# Mutating a minibinder against a peptidoglycan-binding protein

The surface that this binder covered on its target, a peptidoglycan-binding protein, was mostly helical. Tryptophan and tyrosine side chains lay among small alanines, with lysines, acidic residues and short loops nearby.

Target sequence: MAGTAVLLGGALATAPAALAAPAADTCRGVSTVGLYCGYDPGTKWAEQGSKGAHVKEIQALINETTVYRKASGKRLSVDGDFGPATKAAVTWFQWYYIGESASDGIVGPQTWKELRYGKR

Starting binder, 68 residues: DTEELKKLTEAEKQALIKKQQDAFAESLSKGYSSKQFVAIQRGVMEDFQKKYGISPKNYQALLDLALQ

The predicted pose of the binder on its target:
Amino acid sequence: MAGTAVLLGGALATAPAALAAPAADTCRGVSTVGLYCGYDPGTKWAEQGSKGAHVKEIQALINETTVYRKASGKRLSVDGDFGPATKAAVTWFQWYYIGESASDGIVGPQTWKELRYGKR
Amino acid sequence: DTEELKKLTEAEKQALIKKQQDAFAESLSKGYSSKQFVAIQRGVMEDFQKKYGISPKNYQALLDLALQ
Repeated sequence: MAGTAVLLGGALATAPAALAAPAADTCRGVSTVGLYCGYDPGTKWAEQGSKGAHVKEIQALINETTVYRKASGKRLSVDGDFGPATKAAVTWFQWYYIGESASDGIVGPQTWKELRYGKR
Repeated sequence: DTEELKKLTEAEKQALIKKQQDAFAESLSKGYSSKQFVAIQRGVMEDFQKKYGISPKNYQALLDLALQ
């Protein structure tokens, strides 16, 4: 029941680990995606107010692939709701890994590139 | 440069981490904008650099050392 066999009988578990696993706190490199935590392989725009699996992916990437937890003393809830805490964490990620001018708290192409492919 | 930064004691690194964590908590509690958050982060780093006599450098490198 894996992958693109989604077709007629298999739509049940198509993303790597995203549907079948408890919250995917394990992130790994995937050659066609970059760092991937199992929630969403895409790069959909996200900002305060956004909801969905792409927000869960952002939250998990920050928790598990960055020094955010040590730097902040906190862990983001991986709830798929881009609230004030997620905005603050994204702003911090941008400031720490990208640069001050990119630190707007909005996950666009530059921030996704760093989340997926940033050296860390 | 980075050799200068490597002279930080473990206590100094932990102090920087604590100040970062406290600044983060304040920003979230006060509902600061992204611009305000960044300014606070820069201030914490600048104060720390001044306190320990470290040359003005990429404040990223100081944090990288502390967060290792």

All structures, and the direction of every change in binding, were computed and were not checked by measurement. The binder met the target with its second, third and fourth helices. Each mutant was made from, and compared with, the best design so far, called the reference.

## L5V

For L5V, the model expected binding to fall. Binder position 5 lay in helix 1, and neither leucine nor the smaller valine kept a lasting contact with the target. Valine suits helices less well, which may have mattered, but the interface offered no explanation. The starting design remained the reference.

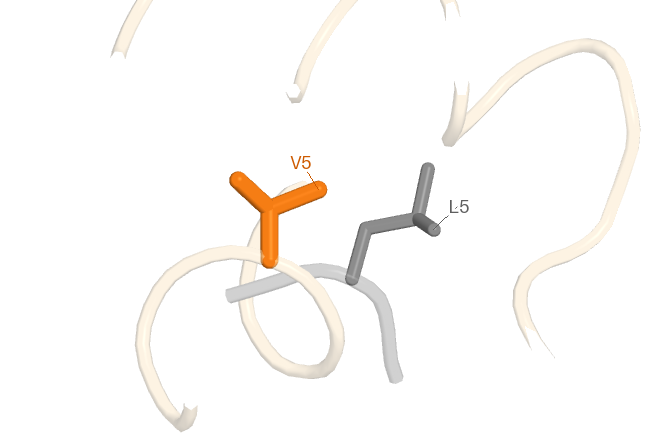
L5V, with the old side chain gray and the new one orange; target residues, blue in close-ups, are too distant to appear. Each close-up shows one of several predicted models, with close polar atoms joined by dashes; the discussion ignores those that don't recur across predictions.

## L28M/R42K/Y59F/L63I

It seemed that L28M/R42K/Y59F/L63I left predicted affinity much lower. In helix 2, M28 lay against the target's P84 and A85, whereas leucine had covered A85 and A88. In helix 3, K42 preserved the salt bridge to target E100. Target W95 gained packing from K42 and from F59 in helix 4, but lost it from position 63. No single mutation could be blamed, and all were discarded.

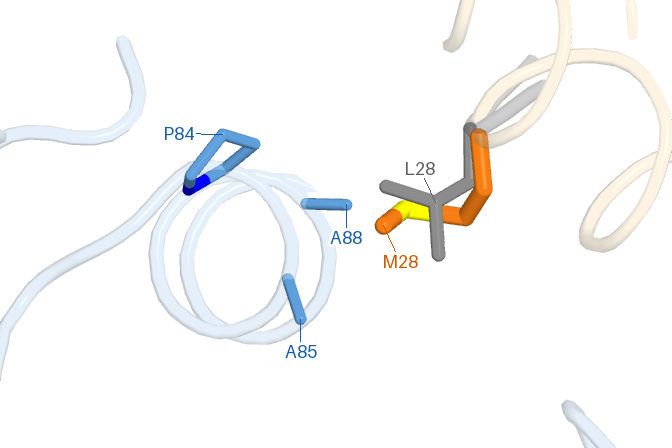
L28M beside target residues P84, A85 and A88.

## F24V/M45F

Variant F24V/M45F was predicted to be affinity-lowering. The ring of F24, in binder helix 2, had reached target Y68, S72, K74, A88 and W92, while valine reached only S72 and K74. In helix 3, F45 settled against target W95, which methionine had only grazed. That gain may have been too little to offset the lost aromatic packing, and the reference stood.

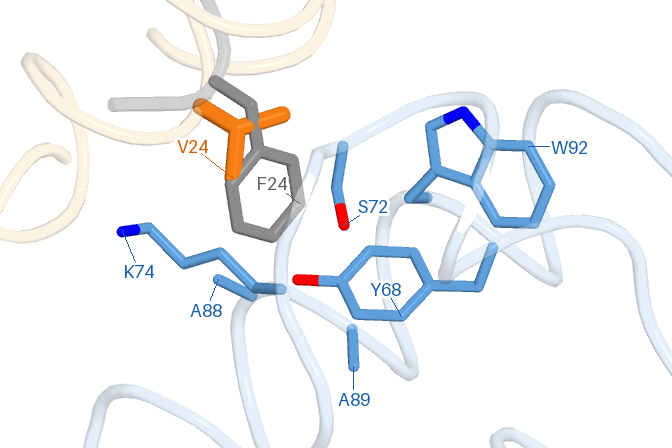
F24V among target residues Y68, S72, K74, A88, A89 and W92.

## Q20D/S34E/Q60F/D64E

Q20D/S34E/Q60F/D64E was worth a look, because it severely impaired modelled binding. The mutant could not be placed reliably on the target, so its contacts were unknown. In the reference, Q20 in helix 2 was marginal, S34 in helix 3 hydrogen-bonded to target T91 and the D104 backbone, and Q60 and D64 in helix 4 bonded to target Y96. A glutamate beside the acidic D104 might have been repelled, though this was not tested alone. The mutant was dropped.

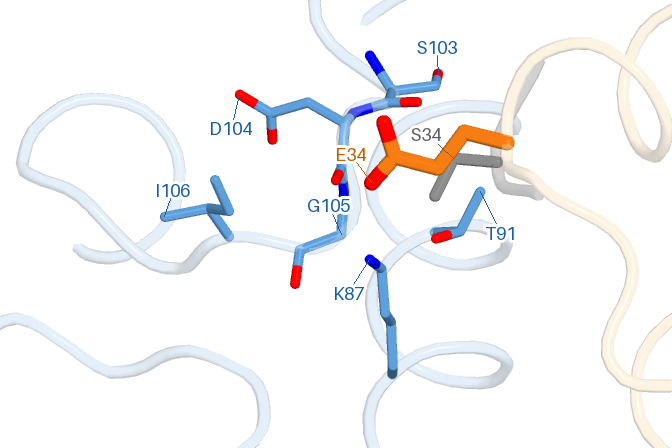
S34E laid onto the reference pose, near target residues K87, T91 and D104.

## F24L/L67P

For F24L/L67P, the model expected weaker binding. L24 kept target S72 and W92 and added A71, but gave up Y68, K74 and A88. Near the end of helix 4, L67 had rested on target V67, K70, A71 and Y96, and proline held none of these. Proline lacks the backbone NH used in helical hydrogen bonds, so it may also have loosened the helix. Neither mutation was kept.

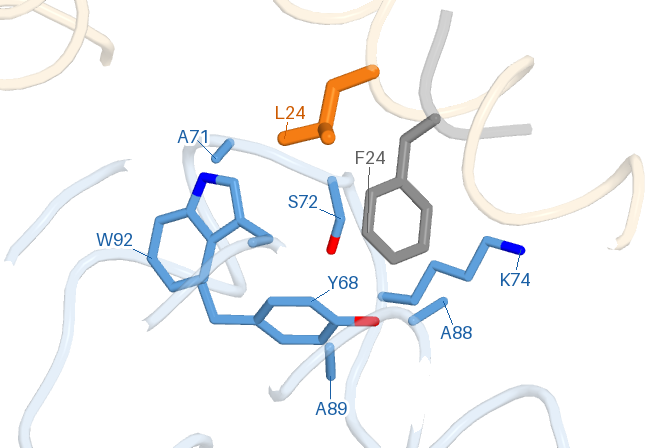
F24L with target residues including Y68, A71, S72 and W92.

## F24W/L28M

The predictions suggested that F24W/L28M left affinity far lower. The larger W24 retained target Y68, S72 and W92, trading K74 and A88 for A71 and A89, while M28 again moved toward target P84. Farther away, binder L63 lost target W95 and binder L67 lost target Y96. Bulkier or longer side chains on helix 2 may therefore have disturbed the seating of helix 4. The reference was unchanged.

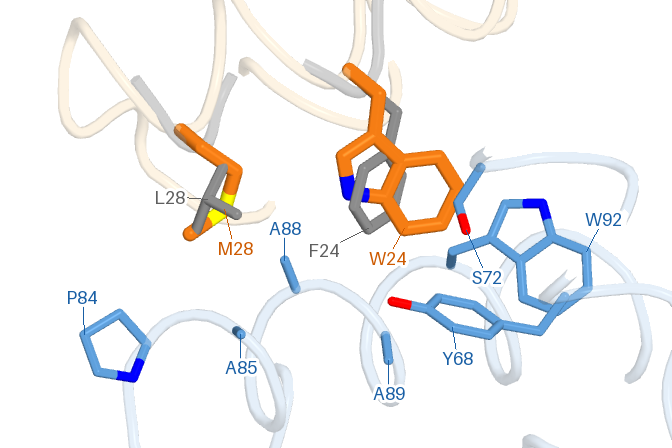
F24W/L28M against target residues including Y68, P84, A85 and W92.

## Q21D

Variant Q21D was computed to be strongly affinity-lowering. In helix 2, Q21 had hydrogen-bonded to the backbone of target K70 and lain against S72 and G73. Aspartate hardly reached this stretch. Being shorter, and lacking an amide to donate a hydrogen bond, it probably could not do the same job. Glutamine stayed.

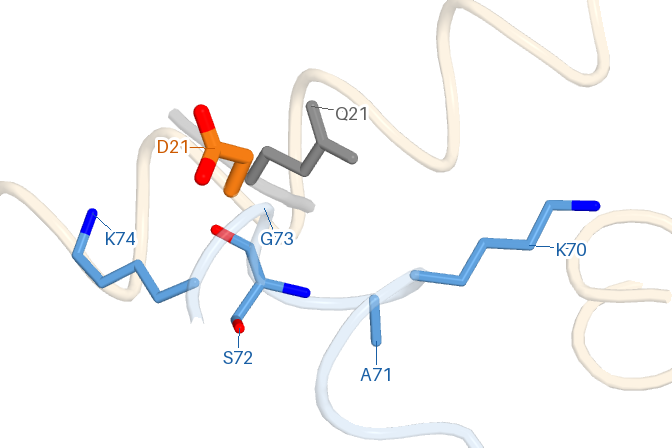
Q21D beside the target stretch from K70 to K74.

## F24L/A66T

F24L/A66T deserved a look, because it scarcely moved predicted binding. L24 again touched target A71, S72 and W92, and position 66 in helix 4 only brushed target K70 with either side chain. Since leucine at 24 was tolerated here, proline became the likelier cause of the F24L/L67P result. The reference was retained.

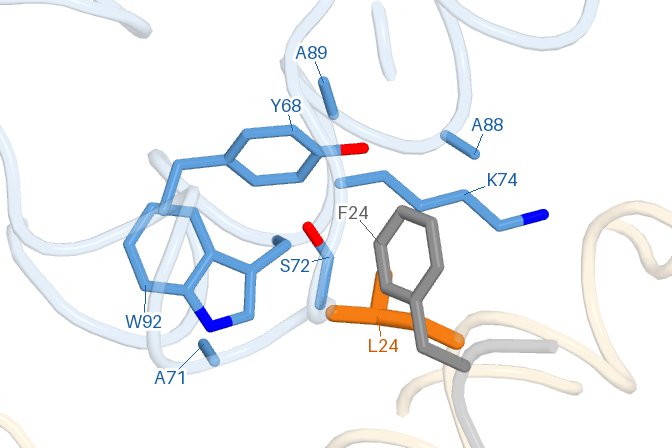
F24L surrounded by target residues including A71, S72, A88 and W92.

## F37M

For F37M, the model expected binding to rise. In helix 3, phenylalanine had covered target T91 and W92; methionine kept both and also reached A88. A flexible hydrophobic chain can follow a surface more closely than a rigid ring, which plausibly explained the gain. This mutant became the reference.

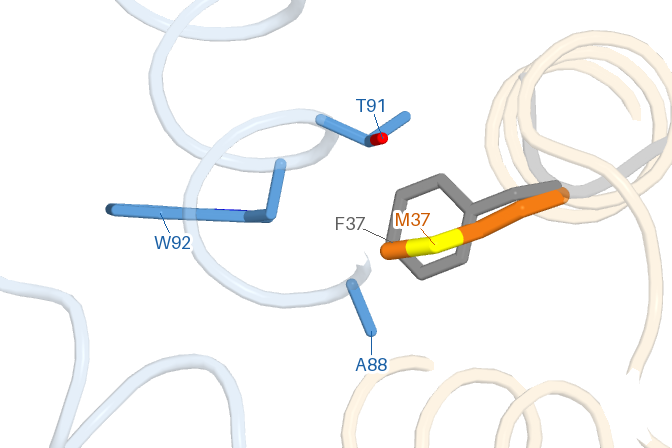
F37M against target residues A88, T91 and W92.

## D64Q/L67Q

It appeared that D64Q/L67Q left computed affinity much lower. In helix 4, Q64 lost the hydrogen bond that aspartate had made to target Y96. Q67 touched target V67 and Y96, but lacked leucine's packing on K70 and A71 and its backbone hydrogen bond to K70. The missing bonds and a polar amide on a largely nonpolar patch could both have contributed. The F37M reference stood.

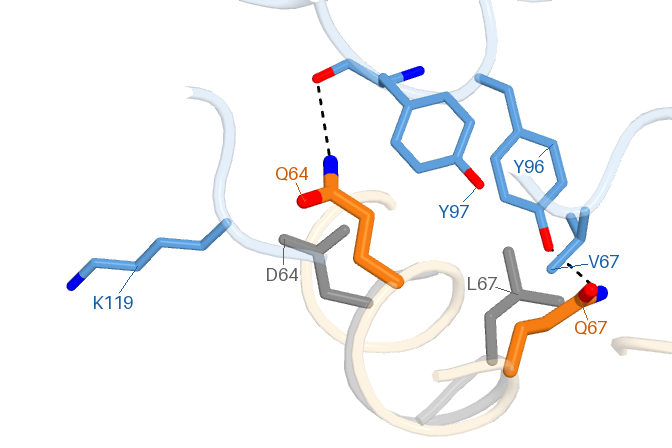
D64Q/L67Q, with the old binder laid onto the new pose, near target V67, Y96, Y97 and K119.

## A25D/Q36E/D47K/L67F

Variant A25D/Q36E/D47K/L67F was predicted to be affinity-enhancing. In helix 2, D25 formed a salt bridge with target K74, which alanine had only skimmed. F67 laid its ring against target V67, A71 and Y96, a reasonable hydrophobic match, although it let go of K70. Positions 36 and 47 in helix 3 had no persistent target contact before or after. The salt bridge and the ring were plausible contributors, but neither was isolated. All four mutations joined F37M in the reference.

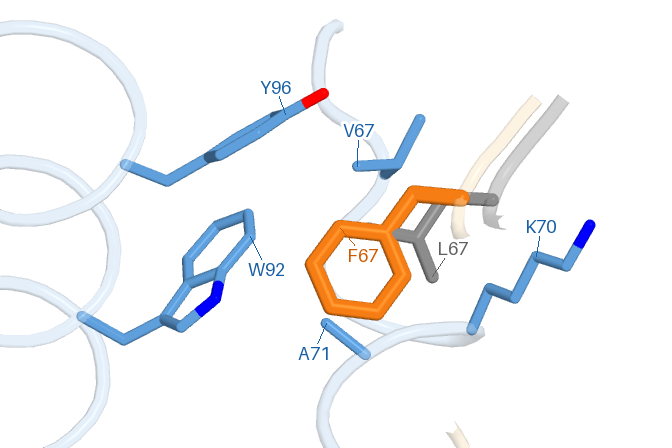
L67F among target residues V67, K70, A71, W92 and Y96.

## L28F

L28F merited attention, because it sharply impaired predicted binding. Phenylalanine touched target P84 and A85, just as leucine did in this reference. Elsewhere, however, binder F24 lost target A89, and binder M45 and L63 both lost target W95. The ring may have been too bulky to let the rest of the binder sit closely. L28 was kept.

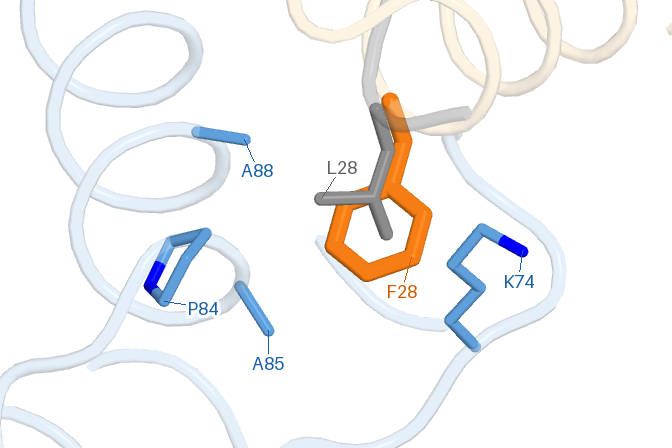
L28F near target residues K74, P84, A85 and A88.

## L5F/Y59M

For L5F/Y59M, binding was expected to fall. In the reference, Y59 in helix 4 both hydrogen-bonded to target W95 and leaned against it, whereas methionine made no stable contact. Position 5 stayed off the interface. The lost tyrosine contacts were the visible difference, but L5V had shown that position 5 could matter too. Both mutations were set aside.

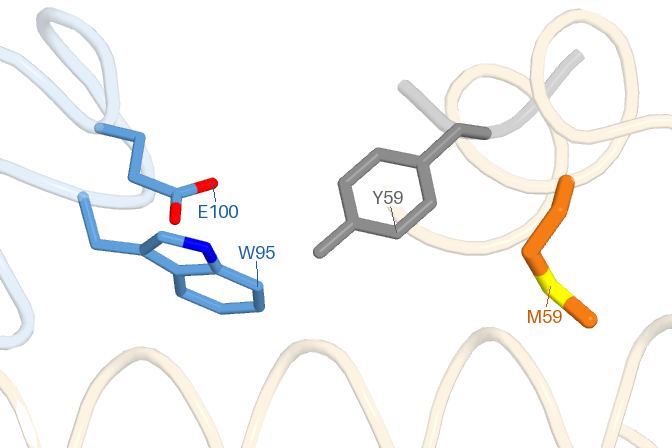
Y59M with target residues W95 and E100.

## D25Q/R42M

It seemed that D25Q/R42M left modelled affinity about where it was. The salt bridges to target K74 and E100 disappeared. In their place, Q25 lay along K74 and hydrogen-bonded to the backbone of target S72, while M42 rested on target W95. These contacts may have compensated, since exposed salt bridges often contribute little net energy. The reference did not change.

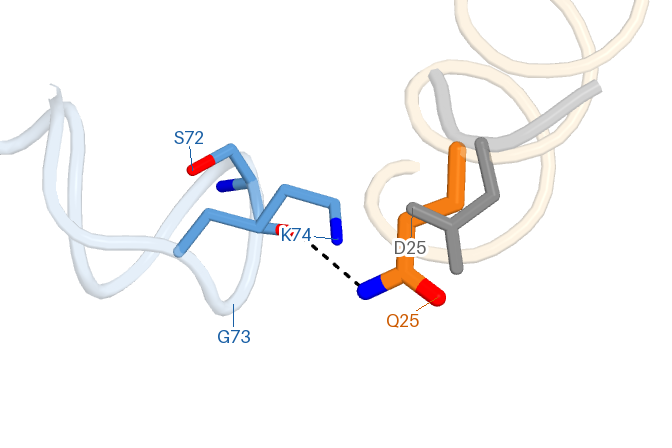
D25Q beside target residues S72, G73 and K74.

## F24T/M37F/Y59K/Q60K

Variant F24T/M37F/Y59K/Q60K was computed to be roughly affinity-preserving. T24 touched only target S72 and K74, and F37 covered the same residues as methionine. K59 lost the hydrogen bond to target W95, while K60 gained packing on target Y96. Binder Q21 also added a backbone hydrogen bond with target A71. The contacts did not clearly explain why so much lost aromatic packing was tolerated. The mutant was not carried forward.

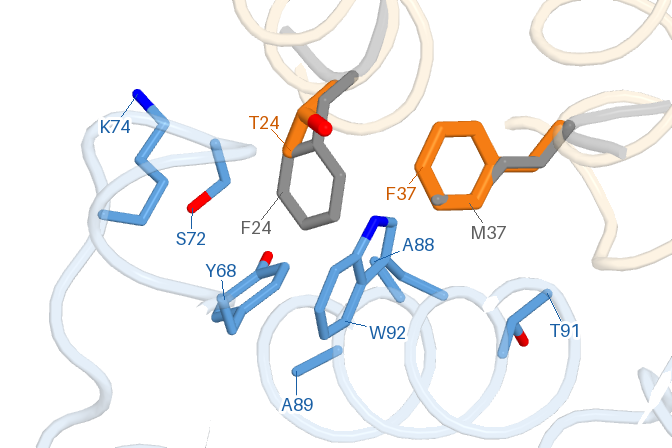
F24T/M37F with target residues including Y68, S72, T91 and W92.

## D64N/F67L

D64N/F67L was worth examining, because it weakened predicted binding. N64 still hydrogen-bonded to target Y96. L67 kept target V67, A71 and Y96, and regained packing and a backbone hydrogen bond with K70. The contacts alone thus did not account for the decline. A charged acceptor at 64 or a broader ring at 67 may have suited Y96 better, and the reference kept both.

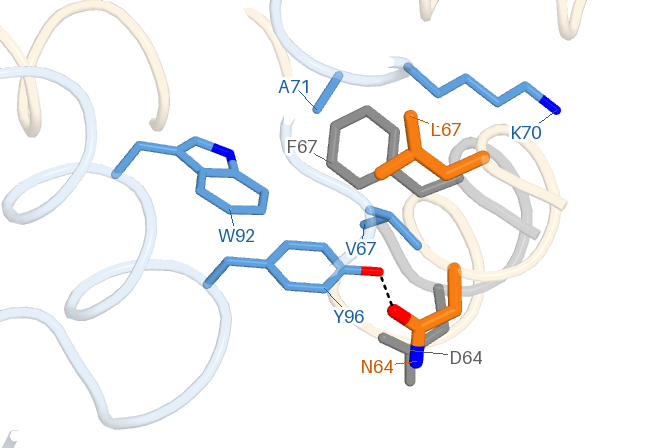
D64N/F67L near target residues V67, K70, A71, W92 and Y96.

## K13L/P56E

For K13L/P56E, the model expected tighter binding. Neither position 13 in helix 2 nor position 56 in the loop before helix 4 held a lasting target contact, before or after. Nevertheless, binder Y59 gained a hydrogen bond to target E100 and binder Q60 one to the backbone of target Y96, while binder M45 left target W95. Replacing the loop proline might have let helix 4 settle differently, but the two mutations were not separated. This mutant became the reference.

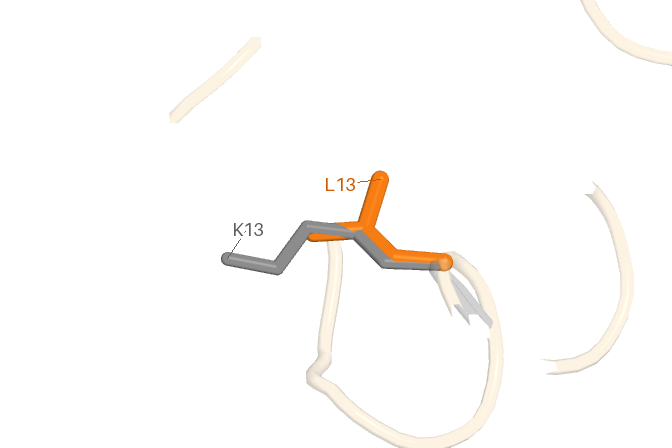
K13L, with no target residue near enough to be drawn.

## K13L/A25D/Q36E/F37M/D47K/P56E/L67F

These accumulated mutations made up the best design overall. It was predicted to bind far better than the starting design, and its interface was modelled with confidence.

Final binder: DTEELKKLTEAELQALIKKQQDAFDESLSKGYSSKEMVAIQRGVMEKFQKKYGISEKNYQALLDLAFQ

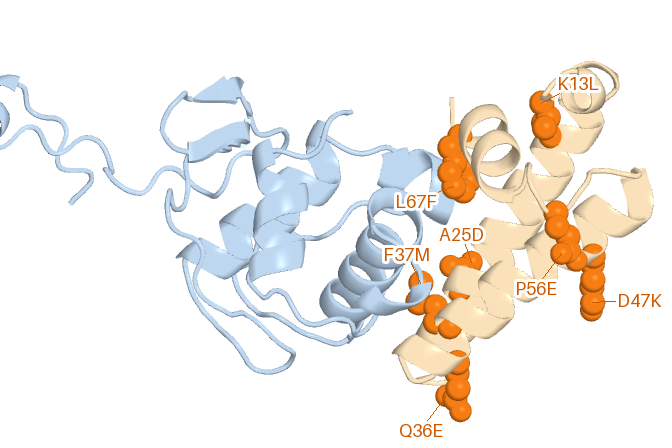
The whole final complex, with the target pale blue, the binder pale orange and the side chains that differ from the start as orange spheres.

## What this target wanted from a binder

On binder helix 2, the predictions favored glutamine at 21, reaching the backbone of target K70, and leucine at 28, against target P84 and A85. Single mutations supported both preferences. Phenylalanine at 24 fitted against target Y68 and W92, although leucine and threonine were tolerated in certain combinations. At 25, aspartate paired with target K74, and glutamine served about as well alongside R42M.

On helix 3, the clearest predicted preference was for flexible methionine at 37, over target A88, T91 and W92. The small, polar S34 bonded to target T91 and D104, while V38 and Q41, never varied, covered target W95. The salt bridge from R42 to target E100 appeared replaceable.

On helix 4, the favored design surrounded target W95 and Y96 with hydrogen-bonding side chains at 59, 60 and 64 and hydrophobic ones at 63 and 67, with D64 and F67 preferred as a pair.

The predictions argued most directly against aspartate at 21, phenylalanine at 28 and, away from the interface, valine at 5. With less certainty, because they came with other mutations, the choices to avoid also included methionine at 28, valine or tryptophan at 24, glutamate at 34, replacements for D64, and proline or glutamine at 67.